# Side-chain requirements of a nanobody interface with Hsp90

A site that mixes nonpolar side chains, charged groups and exposed backbone poses a chemical problem: a binder must cover the greasy surface while compensating the polar groups that it strips of water. The site examined here, formed by helices and loops of the molecular chaperone Hsp90 from Veillonellaceae, was of this kind.

Target sequence, possibly a single domain: MTHEELKAKVQALADAASSNETVKAFANEWLAAEGTDKQAGLTKELPTVVKENIALIDETIDFMGSSTAAELFGKEAAHAMLKHAEEIKAQGAEFCDCPGCIACKDIIDHLDEI

Starting nanobody (VHH): EVQLVESGGGLVQPGGSLRLSCAASGFTIENYIMSWVRQAPGKGLEWIGTIFYGGATEYNPSLKSLVTISRDNSKNTLYLQMNSLRAEDTATYYCAAVSYNGKYFPREGGHYWGQGTTVTVSS

All structures and outcomes were computed predictions, untested by experiment. Residues are numbered sequentially along each chain, not by an antibody scheme, and belong to the binder unless assigned to the target. Each mutant was made from, and compared with, the best design so far.

## Mutant 1

Ala56 to Leu in CDR2 was combined with Lys103 to Ser and Phe105 to Tyr in CDR3. Lys103 had touched target Ala55 and formed a salt bridge with target Glu59, while Ala56 and Phe105 had grazed target His84 and Phe63, respectively.

Predicted affinity was lower than for the starting design, which was kept. No reliable pose emerged, so the missing salt bridge was only one possible cause.

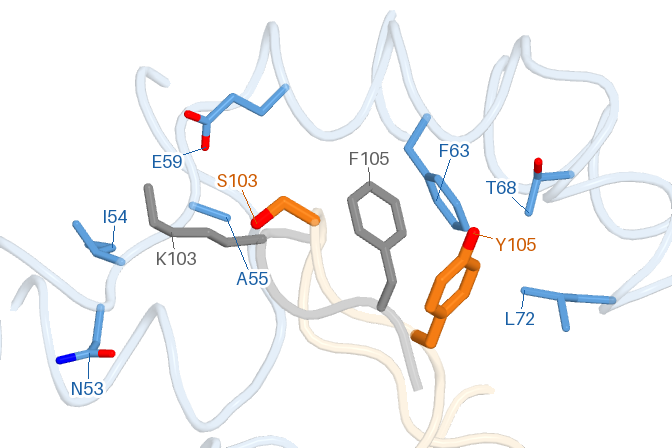
Lys103 to Ser and Phe105 to Tyr, with old side chains gray, new ones orange and target residues, including Glu59 and Phe63, blue. Here and below, any dashes link polar atoms that lie close in one sampled model; the text follows the consensus of the predictions, so the two can differ.

## Mutant 2

Asn31 to Asp in CDR1 accompanied Glu58 to Tyr in CDR2. Asn31 had touched target Pro99. Glu58 had rested on target Ala80 and Lys83, pairing with the lysine's charge but lying near the negative target Glu87.

The mutant gained predicted affinity and was carried forward. Asp31 only brushed target Pro99, whereas Tyr58 lay along target Ala80, Lys83, His84 and Glu87, hydrogen bonding to the last two. Broader contact and relief of repulsion plausibly outweighed the lost salt bridge, although this mutant did not separate the two substitutions.

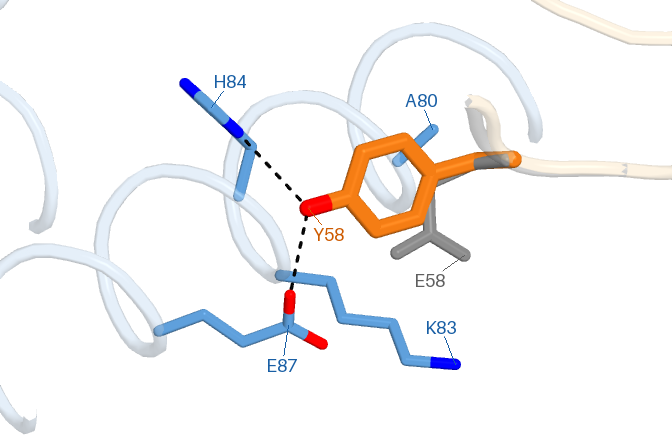
Glu58 to Tyr, with target Ala80, Lys83, His84 and Glu87.

## Mutant 3

Tyr53 to Met in CDR2 joined Asn101 to His and Gly102 to Gln in CDR3. Tyr53 had covered target Cys98 and Pro99. Hydrogen bonds had linked Asn101 to the target Ser18 backbone, and the Gly102 backbone to target Thr60.

Interaction was predicted to be disfavoured, and the mutant was dropped. In a shifted pose, Met53 touched only target Pro99, while His101 and Gln102 bonded to the backbone of the target loop spanning Ala17 to Asn20. These new bonds apparently failed to offset the losses.

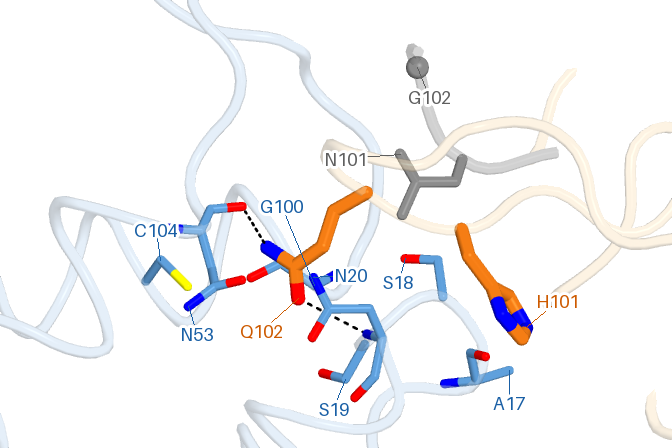
Gly102 to Gln and Asn101 to His near target Ala17 through Asn20, with the old binder overlaid on the new pose.

## Mutant 4

Ala56 to Asp placed a charge where alanine had skimmed target His84.

Predicted affinity was similar, and alanine was retained. Asp56 lay near the like-charged target Glu87, a repulsion perhaps balanced by new contacts of Tyr53 with target Asp97 and Asn101 with target Ser18.

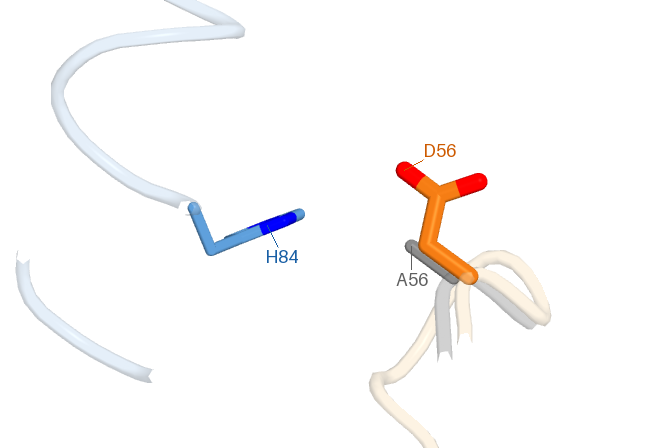
Ala56 to Asp, with target His84.

## Mutant 5

Tyr32 to Thr in CDR1 was paired with Phe52 to Trp in CDR2. Tyr32 had leaned on target Ala17, and Phe52 on target Ala80, Met81 and His84.

The mutant lost much predicted affinity and was discarded. It could not be placed with confidence, so crowding by tryptophan and loss of the tyrosine ring both remained possible causes.

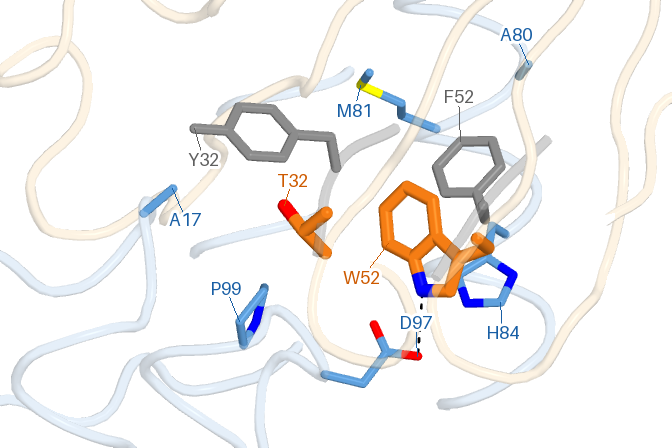
Phe52 to Trp and Tyr32 to Thr, with target Ala17, Met81 and His84.

## Mutant 6

Tyr53 to Arg replaced the ring lying against target Cys98 and Pro99.

Interaction was predicted to be strongly disfavoured, so tyrosine stayed. No dependable pose was obtained, but a flexible, charged chain was probably a poor substitute for a flat ring against proline.

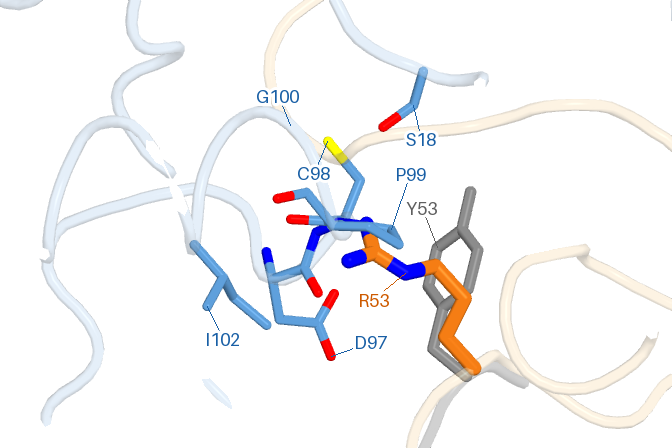
Tyr53 to Arg, overlaid on the earlier pose near target Asp97, Cys98 and Pro99.

## Mutant 7

Tyr32 to Ala was combined with Ser99 to Lys and Asn101 to Ile in CDR3. Tyr32 had touched target Ala17, and the other two had hydrogen bonded to the target Ser18 backbone.

Predicted affinity was lower, and none was kept. Ala32 made no stable contact, Lys99 met target Ala17, and Ile101 met target Ser18 and Asn20. Lost hydrogen bonds, including that from Gly102 to target Thr60, may have contributed.

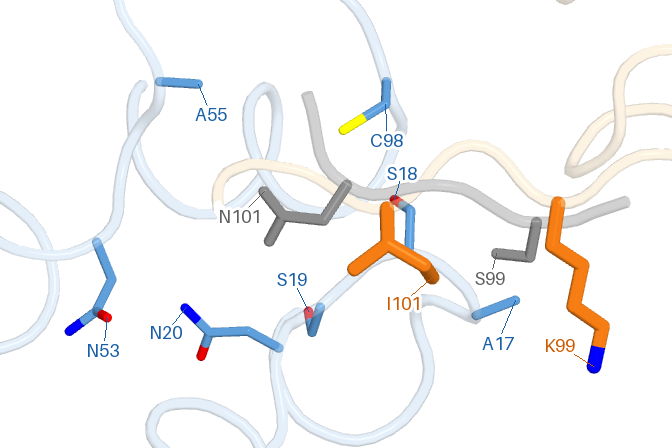
Asn101 to Ile and Ser99 to Lys, with target Ala17, Ser18 and Asn20.

## Mutant 8

Asp31 to Ile, Ser99 to His and Tyr104 to Ile were made together. Asp31 had grazed target Pro99, Ser99 had bonded to target Ser18, and Tyr104 in CDR3 had lacked a stable partner.

The mutant lost predicted affinity and was set aside. The pose moved, and of the new residues only Ile31 reached the target, faintly, at its Ala17. Asn101 and Gly102 also lost their hydrogen bonds, suggesting a displaced CDR3.

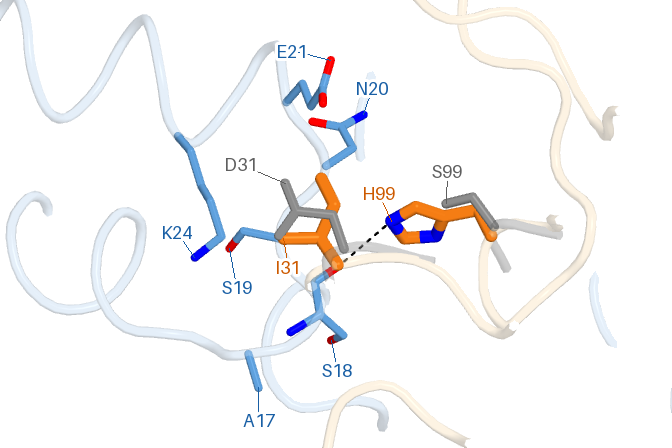
Asp31 to Ile and Ser99 to His near target Ala17 and Ser18, with the old binder overlaid on the new pose.

## Mutant 9

CDR3 received Ser99 to Thr, Gly102 to Ile and Glu108 to Arg. Ser99 and Gly102 had hydrogen bonded to target Ser18 and Thr60, respectively, while Glu108 had made no lasting contact.

Interaction was predicted to be favoured, and all three were carried forward. Thr99 touched target Ala17 and Ser18, Ile102 settled against target Ala55, Glu59, Thr60 and Phe63, and Arg108 found no steady partner. Added nonpolar burial may have repaid the lost bonds, though no single substitution could be credited.

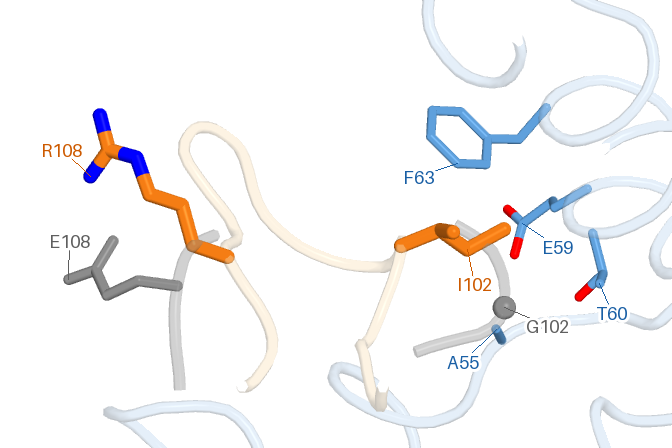
Gly102 to Ile and Glu108 to Arg, with target Ala55, Glu59, Thr60 and Phe63 and the old binder overlaid on the new pose.

## Mutant 10

Lys103 to Arg conserved the charge of a residue that touched target Asn53, Ile54 and Ala55 and paired with target Glu59.

Predicted affinity was far lower, and lysine was retained. Arginine kept the salt bridge and most of the packing, and hydrogen bonded to the target Ile54 backbone. The contacts did not explain so large a loss.

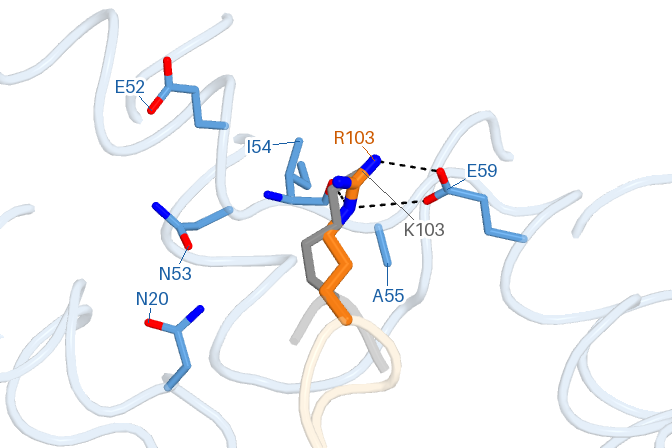
Lys103 to Arg, with target Asn53, Ile54, Ala55 and Glu59.

## Mutant 11

Tyr58 to Glu restored the starting residue where the ring had hydrogen bonded to target His84 and Glu87.

The mutant lost a great deal of predicted affinity and was rejected. Glu58 regained its salt bridge with target Lys83, but gave up both hydrogen bonds and again approached target Glu87. This isolated reversal suggested that a neutral, polar ring suited the helix better than an acid.

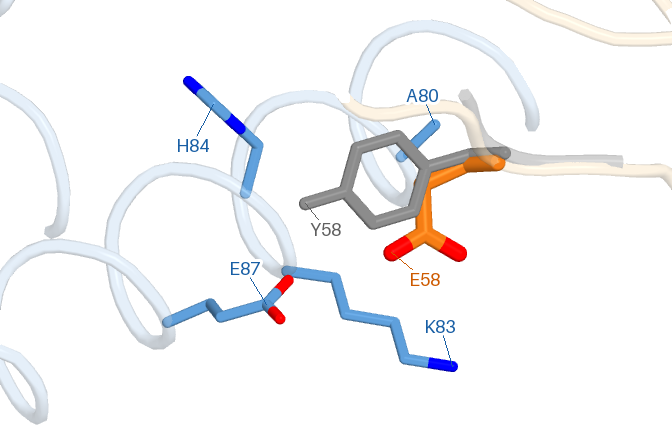
Tyr58 to Glu, with target Lys83, His84 and Glu87.

## Mutant 12

Ile29 to Phe enlarged a CDR1 residue that had no persistent target contact.

Interaction was predicted to be favoured, and this became the best design so far. Phe29 also stayed off the target, but Asp31 now touched target Ala17 and hydrogen bonded to its backbone, while some CDR2 and CDR3 contacts lapsed. The benefit was probably indirect, through the shape of CDR1.

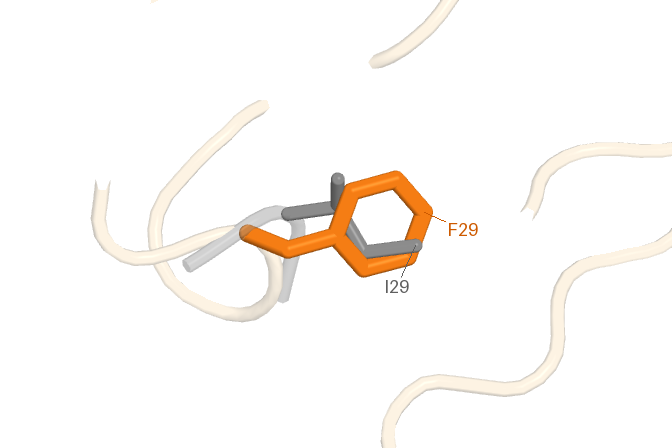
Ile29 to Phe, with no target residue near enough to draw.

## Mutant 13

Asn101 to Gly removed a side chain that by now only skimmed target Ser18, Cys98 and Cys101.

Predicted affinity was lower, so asparagine stayed. Gly101 brushed target Ser18, and Lys103 lost contact with target Ile54. Glycine may have loosened the loop that positioned this lysine.

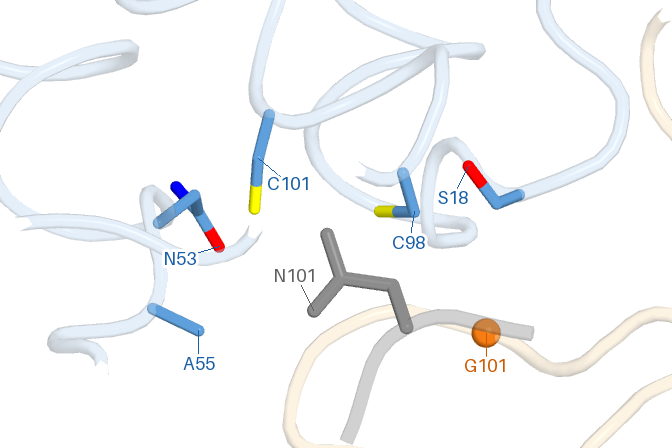
Asn101 to Gly, with target Ser18, Cys98 and Cys101.

## Mutant 14

Phe52 to Gln, Thr99 to Asn and Tyr104 to Leu were combined. Phe52 had contacted target Ala80, Met81 and His84, while Thr99 and Tyr104 had met target Ala17 and Asn20, respectively.

The mutant lost predicted affinity heavily and was dropped. In an altered pose, Gln52 had no stable partner, Asn99 bonded to the target Ser19 backbone, and Leu104 still met target Asn20. A new salt bridge from Asp31 to target Lys24 seemingly could not compensate for the disrupted packing.

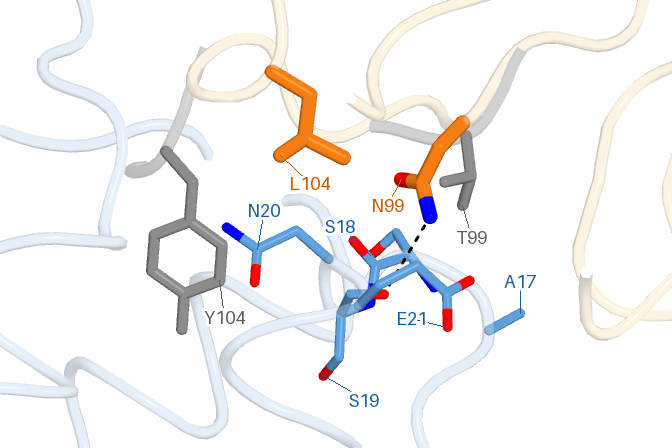
Thr99 to Asn and Tyr104 to Leu near target Ser18, Ser19 and Asn20, with the old binder overlaid on the new pose.

## Mutant 15

Tyr53 to Phe and Tyr58 to Glu accompanied Pro106 to Ile in CDR3. Tyr53 had covered target Cys98 and Pro99, Tyr58 had bonded to target His84 and Glu87, and Pro106 had lacked regular contact.

Interaction was predicted to be disfavoured, and none was adopted. Phe53 preserved the ring's contacts and added target Asp97, while Ile106 stayed clear. Glu58, again near target Glu87, was the likeliest cause, given mutant 11.

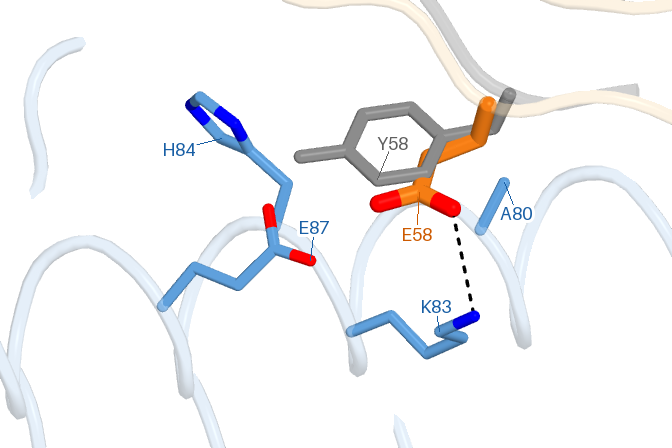
Tyr58 to Glu, with target Ala80, Lys83, His84 and Glu87.

## Mutant 16

Tyr53 to Arg recurred in the updated design, where the ring still lay on target Cys98 and Pro99.

Predicted affinity was much lower, and tyrosine was kept. Arg53 touched only target Pro99, and Lys103 lost target Ile54. Together with mutant 6, this suggested that the patch suited a ring better than a long cation.

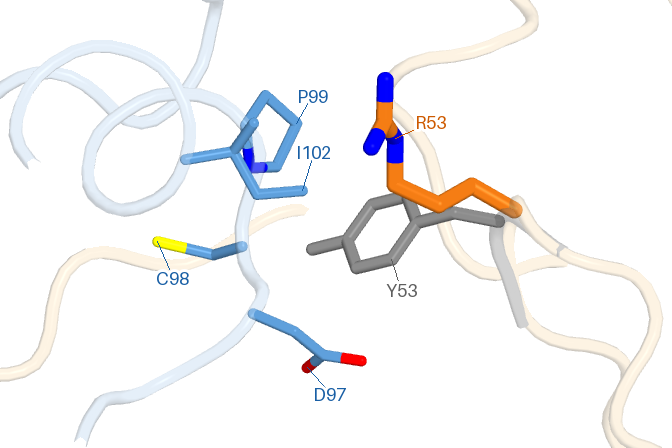
Tyr53 to Arg, with target Asp97, Cys98 and Pro99.

## Mutant 17

Phe52 to Arg and Tyr53 to Ser replaced adjacent rings, the first contacting target Ala80, Met81 and His84, and the second target Cys98 and Pro99.

The mutant lost predicted affinity sharply and was discarded. No trustworthy pose was available, but removing both rings presumably deprived CDR2 of much of its packing surface.

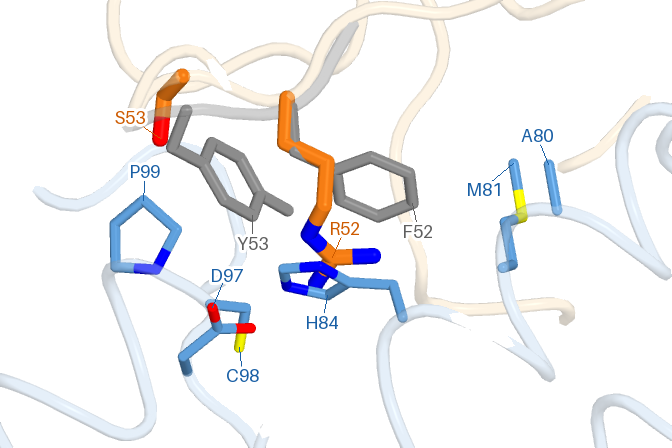
Phe52 to Arg and Tyr53 to Ser, overlaid on the earlier pose near target Met81, His84 and Pro99.

## Mutant 18

Phe52 to Tyr added a hydroxyl to the ring facing target Ala80, Met81 and His84.

Interaction was predicted to be favoured, and the substitution was carried forward. Tyr52 retained target Met81 and His84, and Pro106 gained contact with target Phe63. The hydroxyl made no evident hydrogen bond to the target, so a subtle adjustment of fit was only a tentative explanation.

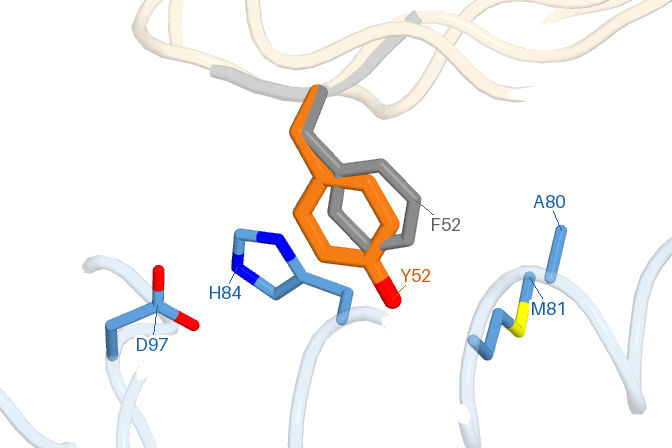
Phe52 to Tyr, with target Ala80, Met81, His84 and Asp97.

## Mutant 19

Pro106 to Tyr altered the CDR3 residue newly resting on target Phe63.

Predicted affinity was similar, and proline was retained. Tyr106 made no consistent target contact, implying that packing at this position contributed little.

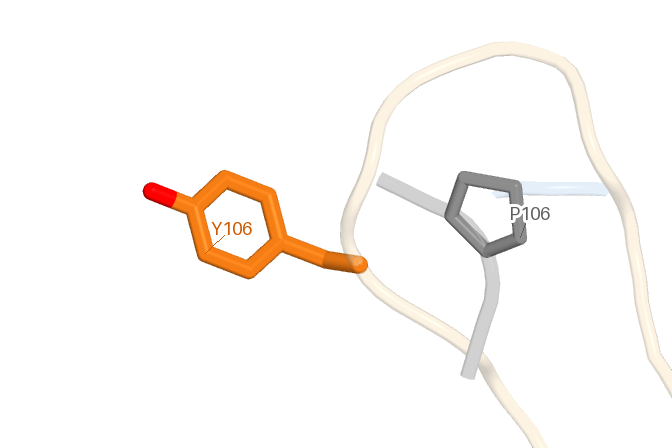
Pro106 to Tyr, with the old binder overlaid on the new pose and no target residue near enough to draw.

## What the predictions favoured

Mutant 18 was the best design overall, with a confidently modelled interface and far better predicted binding than the start. It carried Ile29 to Phe, Asn31 to Asp, Phe52 to Tyr, Glu58 to Tyr, Ser99 to Thr, Gly102 to Ile and Glu108 to Arg.

Final sequence: EVQLVESGGGLVQPGGSLRLSCAASGFTFEDYIMSWVRQAPGKGLEWIGTIYYGGATYYNPSLKSLVTISRDNSKNTLYLQMNSLRAEDTATYYCAAVTYNIKYFPRRGGHYWGQGTTVTVSS

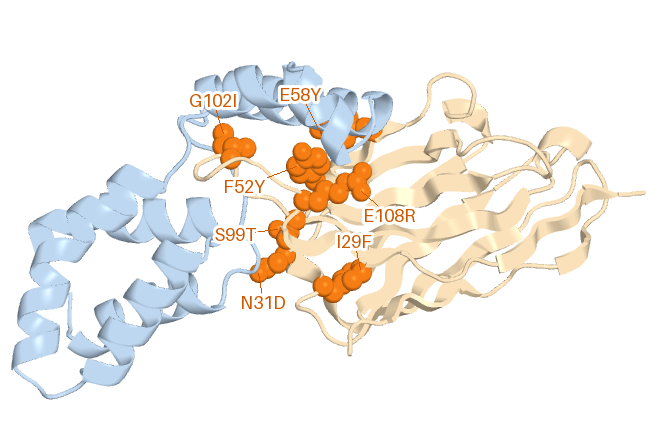
The final complex, with the target pale blue, the binder pale orange and side chains differing from the start as orange spheres.

The predictions most clearly favoured aromatic side chains in CDR2: Tyr52 against target Met81 and His84, Tyr53 against target Cys98 and Pro99, and Tyr58 hydrogen bonded to target His84 and Glu87. Framework Trp47 extended this surface over target Glu76, Ala77 and Ala80. Like Val98 and Tyr100, which both met target Phe73, it was never varied.

In CDR3, they favoured lysine at 103 opposite target Glu59, and asparagine at 101 beside the target Ser18 backbone. Small Thr99 at target Ala17, nonpolar Ile102 at target Phe63, and Arg108, which finally reached target Leu72 and Phe73, were supported only as a group. In CDR1, Asp31 and Tyr32 met target Ala17, and Phe29 appeared to help indirectly.

The predictions argued against glutamate at 58, arginine at 53 or 103, glycine at 101, and combinations that removed or greatly enlarged the ring at 52. Overall, they favoured closely fitted rings with suitably placed polar groups, and a salt bridge alone was a poor guide to predicted affinity.